Biochemist: The target is a bacterial cob(I)yrinic acid a,c-diamide adenosyltransferase, or possibly one domain of it: MKGYIHVYTGDGKGKTTSSIGLAMRAVGAGKRVAIVFFDKAGNFYSERNILDAKFDEQIDWWAFGRERFNPKTQEFDFSISDDDKMEVRRGIELALDVMNKARHDLLILDEINNVLHQQLIELAYILDLISKKPAKMELVLTGRNARPEILQAADLVTDMRNVKHYIDKDVKARKGIDY

The starting binder is this antibody Fv: VH: DVQLQESGPSLVKPSQTLSLTCSVTGDSVTNGHWSWIRKFPGNRLEYMGFVNDDGDTKYNPSLKSRISITRDTSKNQYYLDLNSVTTEDTATYYCANDDFRYWGQGTLVTVSA VL: DIVLTQSPATLSVTPGNSVSLSCRASQSVRFDLHWYQQKSHESPRLLIKYANRRLSGIPSRFSGSGSGTDFTLSINSVETEDFGMYFCQQMGKIPYTFGGGTKLEIK

Co-folded model of the target and the binder:
């Protein structure tokens, strides 16, 4: 019944995708899942369509960030603003509320490691959130460049390394595969 | 399909205890939060409280000294006891699941001498 | 207790027209505001959770918006089956509270 802390980090593909895969396993076992997406807006990412259409009883999700993908250029905008910082703060506050209410068995904080690395939020907020995890809740933190303090707090760490990627051959992001 | 059904008396005398049962099918009362809500004449809804998956309870402070919510996991039921009722407790009582997606049909309880 | 004030109390509309229902909280509930429909002799039906998440099976003419203290339920092109009571509910702070309701009725 004890829940553990997972960190999925590294420069390779699979961090968010593996956390969604874990959510599917949890739902298959009758569990309720909460997902907080950081720095990813709206319904741009294709898997969110199926979350709304098929999993609205088992999965609650929220997105805190702005649209980064430009569909005309097929490219991502990596700029950062003060509004981005406010959105991350709102996402952390929602995550703490999810923990306090304890209505979910699994909480996924997608891209939280990266927003910390980009200094959109202070380390103390993330460590405070980790310290408040209900004992029975599984917590997953995804994103590149996870801080050593986060890695030390985790019970499971997976480092996804970028060994080879078709982006090196100028292949643009593709709907349904990359987003 | 999750289904909830309230049962119990439709008439209770003042100063007595109102006792209701919610029977649950399609889910276990050990999963998540299980709530009681009431609707007064005049369409005012009041959240009464819940019992959670560990058997712990949280009550509306206005009812805290009078309310008890319990469960029987072997029967897959949970219960409302409201002590020392007055005519102001006349309402339609509903049970509802964790996220309020599934409600019972409601049972009118009249408190009258 | 967080007080939810719904307005208007009664809204008369001809089917086919669009309407907006207001819910205002006495203090911030962030996104933890939920909308229900209750028709005569029926139990409440959850329409929108977390301010703007429409449940599966709810017609797309229903939508929700807002955060913090000001929330709106919109119904585009009202149909005859939409008449009844509409309640907002907050789950941001115990005790959870409901608004007083808006009655949507045929004009």
């Amino acid at each position: 019944m004890k829940g553990y802390i997972h960190v999925y980090t590294g420069d390779g593909k699979g961090k968010t995708t593996s956390s969604i895969g874990l959510a599917m396993r949890a739902v298959g076992a009758g569990k309720r899942v909460a997902i907080v997406f950081f720095d990813k807006a709206g319904n741009f990412y294709s898997e969110r369509n199926i979350l709304d259409a098929k999993f609205d009883e088992q999965i609650d999700w929220w997105a805190f960030g702005r649209e980064r993908f430009n569909p005309k250029t097929q490219e991502f905008d990596f700029s950062i603003s003060d509004d981005d910082k406010m959105e991350v703060r709102r996402g952390i506050e929602l995550a703490l509320d999810v923990m306090n209410k304890a209505r979910h068995d699994l909480l996924i904080l997608d891209e939280i490691n990266n927003v910390l690395h980009q200094q959109l939020i202070e380390l103390a907020y993330i460590l405070d959130l980790i310290s408040k995890k209900p004992a029975k809740m599984e917590l997953v933190l995804t994103g590149r460049n996870a801080r050593p303090e986060i890695l030390q707090a985790a019970d499971l760490v997976t480092d996804m390394r970028n060994v080879k990627h078709y982006i090196d051959k100028d292949v643009k992001a593709r709907k349904g595969i990359d987003y | 399909d999750v289904q909830l059904q309230e049962s119990g008396p439709s008439l209770v005398k003042p100063s007595q205890t109102l006792s209701l049962t919610c029977s649950v099918t399609g889910d276990s009362v050990t999963n998540g939060h299980w709530s009681w809500i009431r609707k007064f004449p005049g369409n005012r809804l009041e959240y009464m409280g819940f019992v959670n998956d560990d058997g712990d309870t949280k009550y509306n402070p206005s009812l805290k000294s009078r309310i008890s919510i319990t469960r029987d996991t072997s029967k897959n039921q949970y219960y409302l006891d409201l002590n020392s009722v007055t005519t102001e407790d006349t309402a339609t009582y509903y049970c509802a699941n964790d996220d309020f997606r599934y409600w019972g049909q409601g049972t009118l309880v009249t408190v009258s001498a | 207790d967080i007080v939810l004030t719904q307005s208007p109390a009664t809204l008369s509309v001809t089917p086919g027209n669009s309407v907006s229902l207001s819910c205002r909280a006495s203090q911030s509930v962030r996104f933890d505001l939920h909308w229900y429909q209750q028709k005569s002799h029926e139990s409440p039906r959850l329409l929108i959770k977390y301010a703007n998440r429409r449940l599966s099976g709810i017609p797309s003419r229903f939508s929700g918006s807002g955060s913090g203290t000001d929330f709106t339920l919109s119904i585009n092109s009202v149909e005859t089956e939409d008449f009844g009571m509409y309640f907002c509910q907050q789950m941001g702070k115990i005790p959870y509270t409901f608004g007083g309701g808006t009655k949507l009725e045929i004009k």

Where do they meet?

Structural biologist: Every structure and outcome here is computed, and none is backed by experiment. Numbering runs sequentially along each chain; H: and L: mark the binder's heavy and light chains, and unprefixed residues are the target's. The site includes a basic stretch, with helical K101 and loop residue R103, near acidic D97. It also takes in an acidic loop bearing D56 and E57, strand residues R32, D60, W61 and W62, and K136 in another loop.

Biochemist: Is the H:H33R variant worse at binding than the starting design?

Structural biologist: Yes, it is predicted to be far worse. The CDR-H1 histidine rests against R103, whereas the arginine variant has no reliable placement on the target. Putting a positive charge beside R103 may be the difficulty. The starting design remains the current lead.

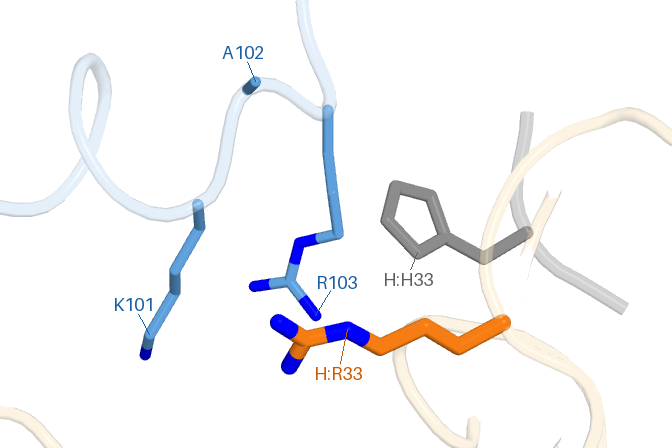
H:H33R near K101, A102 and R103, with the old side chain gray, the new one orange and target residues blue. In every panel, a dashed line is a polar contact in that particular model; the text counts only contacts that most of the models share.

Biochemist: Assuming a variant with L:L55M and L:G92D were built, would it beat the current lead?

Structural biologist: Probably not; it is predicted to fall short. L:L55 in CDR-L2 only grazes D56, and L:G92 in CDR-L3 only grazes K101. Aspartate could in principle complement that lysine, but the variant's position is uncertain and I can't separate the swaps. Neither is kept.

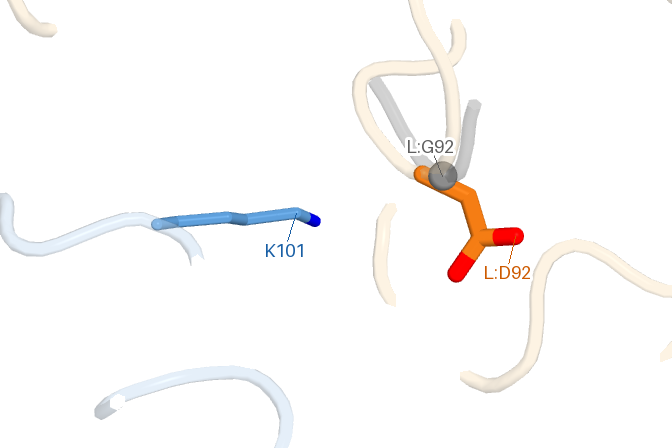
L:G92D shown with K101.

Biochemist: Is H:D98S with L:M91L deleterious to binding?

Structural biologist: Yes, severely so in the predictions, and both are dropped. H:D98 in CDR-H3 forms salt bridges with R32 and R103, and its backbone hydrogen-bonds to R103. The backbone of L:M91 in CDR-L3 bonds to K101. No dependable complex emerges after the swaps. Serine gives up the charge pairing and leucine adds branching, so either could be responsible.

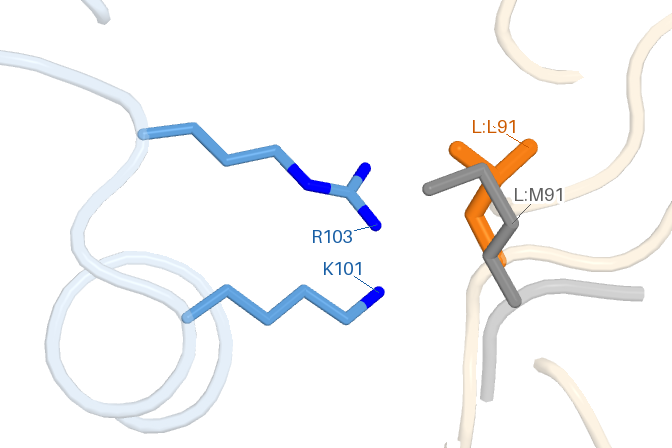
L:M91L shown with K101 and R103.

Biochemist: Would H:H33R together with L:G92D hurt how this binder sticks?

Structural biologist: No, it is predicted to help, and this becomes the current lead. Where histidine leaned on R103, H:R33 hydrogen-bonds to the backbone of K101, though it sits near R103's like charge. Where glycine hardly reached K101, L:D92 makes a salt bridge with it, despite the nearby acid D97.

R103 also changes partners. It loses its salt bridge and backbone bond with H:D98, and gains a salt bridge from L:D32 and a backbone bond from L:M91. L:Y50 picks up packing against D60, while L:F31 leaves R90. Since H:H33R alone fares badly, the swaps seem to work as a pair, perhaps because the added acid offsets the added positive charge.

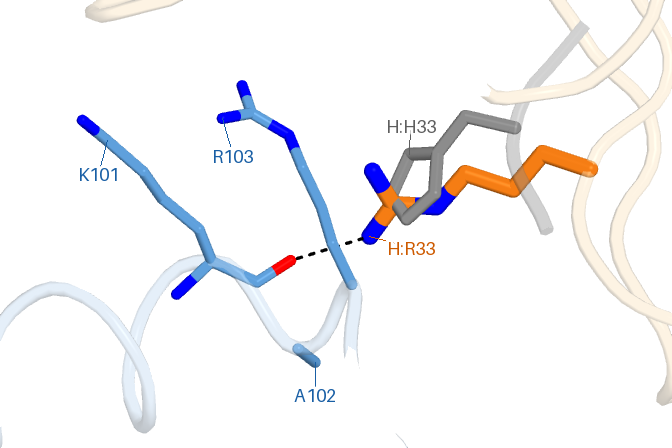
H:H33R shown with K101, A102 and R103.

Biochemist: State whether L:D32F is favourable or unfavourable for binding.

Structural biologist: Strongly unfavourable, as modelled, so it is discarded. This CDR-L1 aspartate lies near D97 but pairs with both K101 and R103. Phenylalanine leaves the docking unresolved. I infer that those salt bridges are worth more than relief from the neighbouring acid.

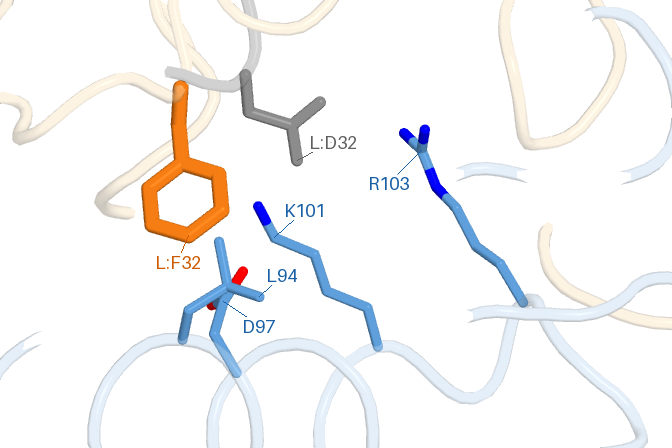
L:D32F shown with L94, D97, K101 and R103.

Biochemist: Is the L:Y96D variant worse at binding than the current lead?

Structural biologist: Yes, far worse by prediction, and the tyrosine stays. This CDR-L3 residue hydrogen-bonds to R103 in the starting design but only brushes it now. An acid near an arginine sounds attractive, yet no trustworthy arrangement results. So slight a contact doesn't explain the loss; the ring may support the binder's own loops.

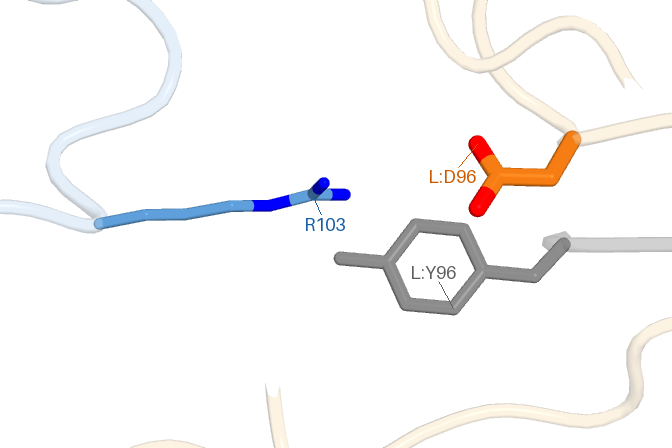
L:Y96D shown with R103.

Biochemist: If L:D92S were built, would it beat the current lead?

Structural biologist: Probably not; it is expected to fall far short, so we keep aspartate. Serine removes both the like charge near D97 and the salt bridge to K101, and the variant finds no convincing fit. This isolates L:D92 and suggests that its charge matters here, with a small polar group being insufficient.

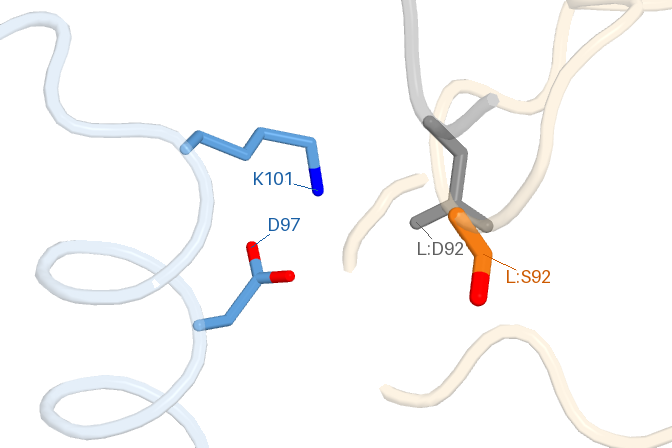
L:D92S shown with D97 and K101.

Biochemist: Is H:D53Y deleterious to binding?

Structural biologist: Yes, the computed penalty is large, and the swap is rejected. H:D53 in CDR-H2 has only a glancing contact with K136, and with tyrosine the binding geometry is in doubt. Added bulk or lost attraction to the lysine might matter, but the contacts don't settle it.

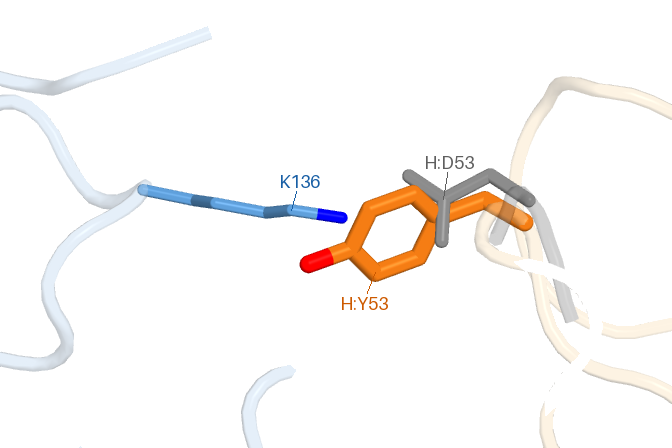
H:D53Y near K136, with the variant laid onto the earlier design's pose.

Biochemist: Would L:L55R with L:D92K hurt binding?

Structural biologist: Yes, it's predicted to hurt badly, and neither carries forward. L:R55 scarcely reaches D56, just like the leucine. L:K92 merely skims K101, replacing a salt bridge with a like charge. L:D32 also loses its bridge to R103, and L:Y50 its packing on D60.

There are compensations: H:D98 regains its bridge to R103, H:R33 moves clear of that arginine, L:R30 packs against E93 and L:S56 against D56. The charge reversal is my suspect, given the serine result, but it isn't isolated.

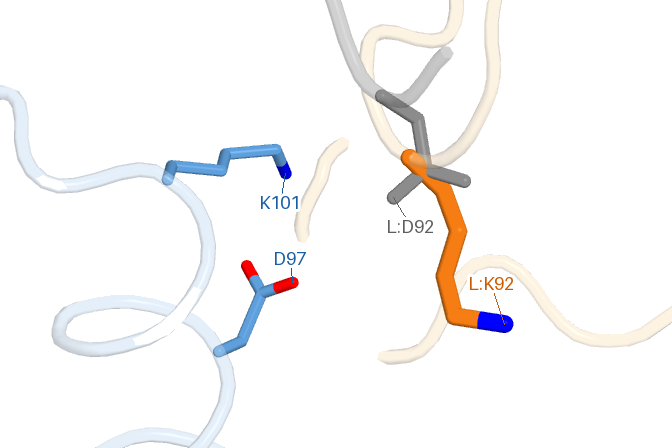
L:D92K shown with D97 and K101.

Biochemist: Is L:R53K favourable or unfavourable?

Structural biologist: Favourable in the predictions, and it joins the current lead. The CDR-L2 arginine hydrogen-bonds to the backbone of W61 and lies against that residue. Lysine keeps the bond and the positive charge but packs against W62 instead. Its slimmer, flexible chain may fit this aromatic patch more comfortably.

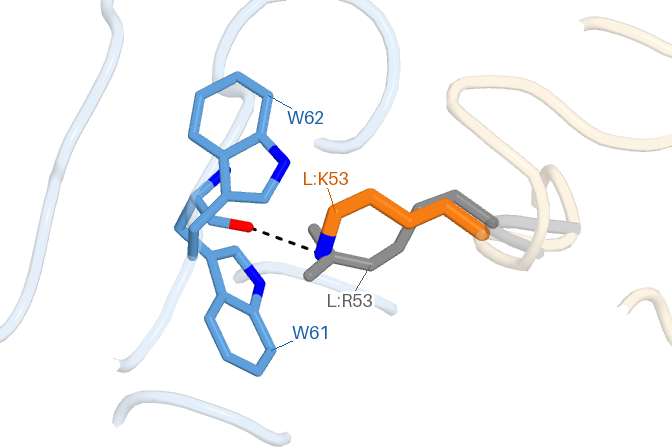
L:R53K shown with W61 and W62.

Biochemist: In that background, is the L:D32F variant worse than the current lead?

Structural biologist: Yes, it is modelled as far worse again and is set aside. The aspartate still bridges K101 and R103, and phenylalanine again yields no credible complex. The lysine in CDR-L2 apparently can't make up for losing that charge.

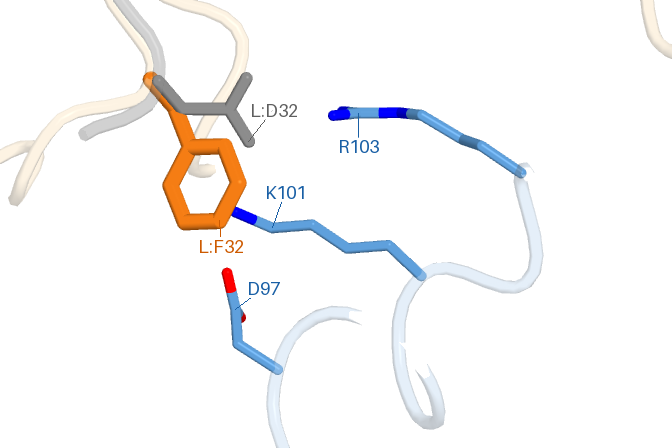
L:D32F near D97, K101 and R103, with the variant laid onto the earlier design's pose.

Biochemist: Assuming L:D32W were built, would it beat the current lead?

Structural biologist: Probably not; it is predicted to trail by a wide margin, so aspartate stays. Tryptophan hydrogen-bonds to D97 and packs against D97 and K101, but cannot supply the salt bridges. Elsewhere, H:D98 gains packing on R32, L:Y50 a hydrogen bond to D60, and L:D92 a backbone bond to K101. H:D99 loses its packing and salt bridge with R32, and L:K53 leaves W62. Both aromatic swaps suggest that packing is a poor substitute for an acid here.

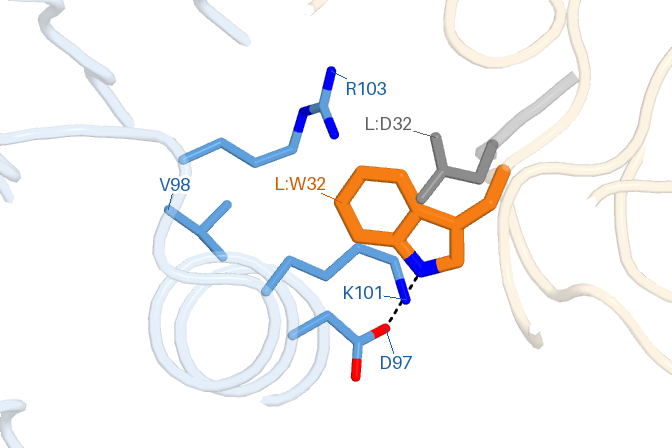
L:D32W shown with D97, V98, K101 and R103.

Biochemist: Is H:D99S deleterious to binding?

Structural biologist: No; it is predicted to be advantageous, and the variant becomes the current lead. The CDR-H3 aspartate packs against R32 and forms a salt bridge with it. Serine instead packs against E57 and hydrogen-bonds to it. H:N31 gains contact with G30 and H:R33 packs against R103, although H:D53 now lies near the like-charged D105. A neutral hydroxyl plausibly suits E57 better than another acid does, and H:D98 remains to pair with R32.

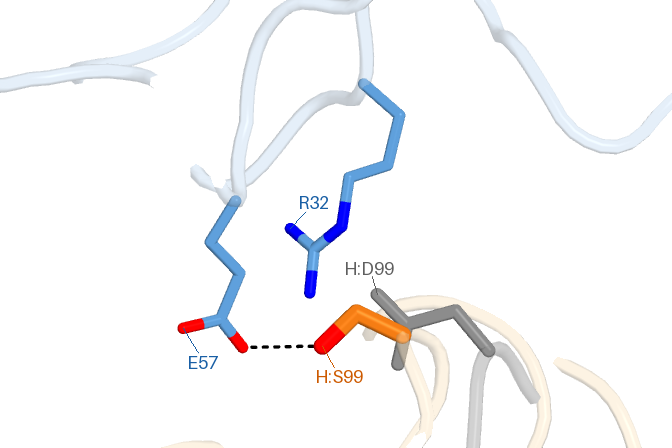
H:D99S shown with R32 and E57.

Biochemist: Would L:M91L on its own hurt binding?

Structural biologist: Yes, it's predicted to hurt greatly, so methionine is retained. L:M91 packs against R103 and bonds to it through its backbone, while leucine makes only marginal contact with K101 and R103. The packing of H:R33 on R103 and H:S99 on E57 also disappears. Both side chains are hydrophobic, so shape is the likely issue: unbranched methionine may fit where leucine cannot.

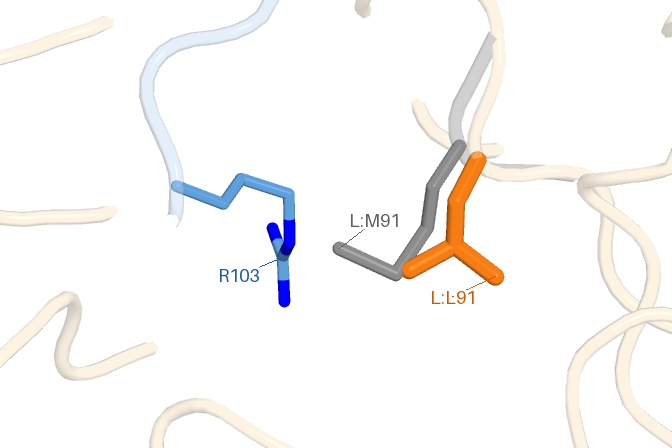
L:M91L shown with R103.

Biochemist: State whether L:D32F plus L:L55M is favourable or unfavourable.

Structural biologist: Very unfavourable, as computed, and the current lead is unchanged. The swaps remove the acid that bridges K101 and R103 and alter a leucine at the fringe of D56. The variant can't be placed with any assurance. L:D32F does comparable harm alone in earlier backgrounds, so this says little about the methionine.

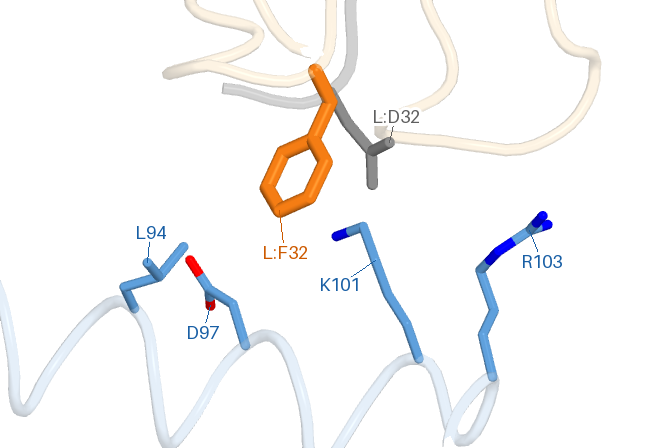
L:D32F shown with L94, D97, K101 and R103.

Biochemist: With H:S99 and L:K53 in place, is the L:Y96D variant worse than the current lead?

Structural biologist: Yes, it is predicted to be worse, though less drastically than before, and it isn't adopted. Tyrosine touches R103 lightly, and aspartate makes no consistent target contact. It therefore gives up the ring without gaining a salt bridge, although the contacts alone don't account for the drop.

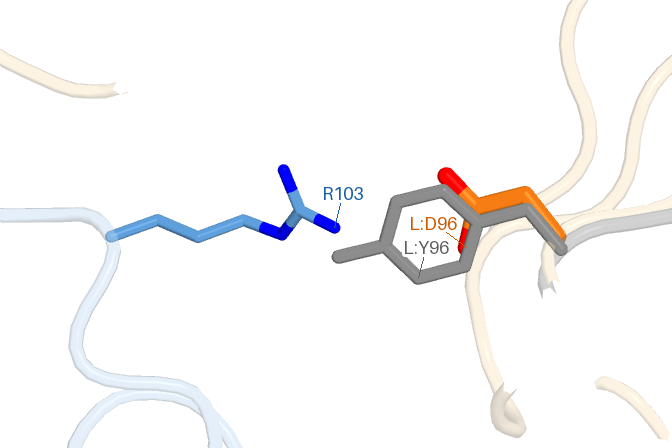
L:Y96D shown with R103.

Biochemist: Which design comes out best overall?

Structural biologist: The one carrying H:H33R, H:D99S, L:R53K and L:G92D. Its modelled interface is confident, and it is predicted to bind far better than the start. Its sequence is: VH: DVQLQESGPSLVKPSQTLSLTCSVTGDSVTNGRWSWIRKFPGNRLEYMGFVNDDGDTKYNPSLKSRISITRDTSKNQYYLDLNSVTTEDTATYYCANDSFRYWGQGTLVTVSA VL: DIVLTQSPATLSVTPGNSVSLSCRASQSVRFDLHWYQQKSHESPRLLIKYANKRLSGIPSRFSGSGSGTDFTLSINSVETEDFGMYFCQQMDKIPYTFGGGTKLEIK

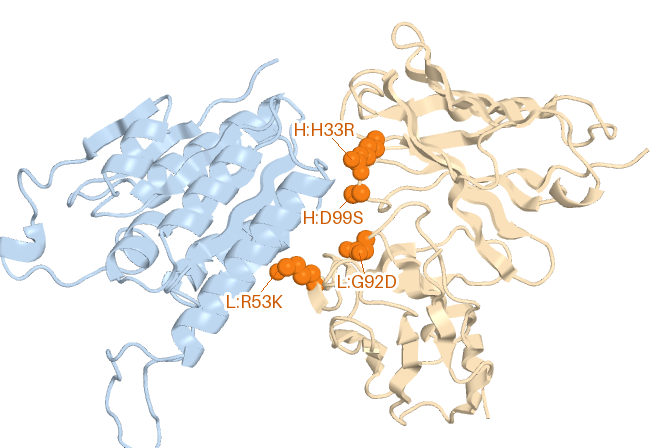
The whole final complex, with the target pale blue, the binder pale orange and side chains that differ from the start as orange spheres.

Biochemist: So what does this target want from a binder?

Structural biologist: The predictions favour acids at L:32 and L:92 facing K101, with L:D32 also reaching R103. They favour methionine at L:91 against R103, and arginine at H:33 when L:D92 accompanies it. Serine suits H:99 beside E57, and lysine suits L:53 beside W61 and W62.

The modelled interface also includes salt bridges from H:D98 to R32, H:D54 to K136, H:R101 to D56, L:K49 to D60 and L:R30 to D97, with L:F31 and L:Y50 packing against W62. None of those positions is varied alone, so their importance is less certain.

The predictions argue against aromatics at L:32, losing the acid at L:92, leucine at L:91, tyrosine at H:53 and aspartate at L:96. Around K101 and R103, they favour judging charges together, since a swap that fares badly alone can be part of a better combination.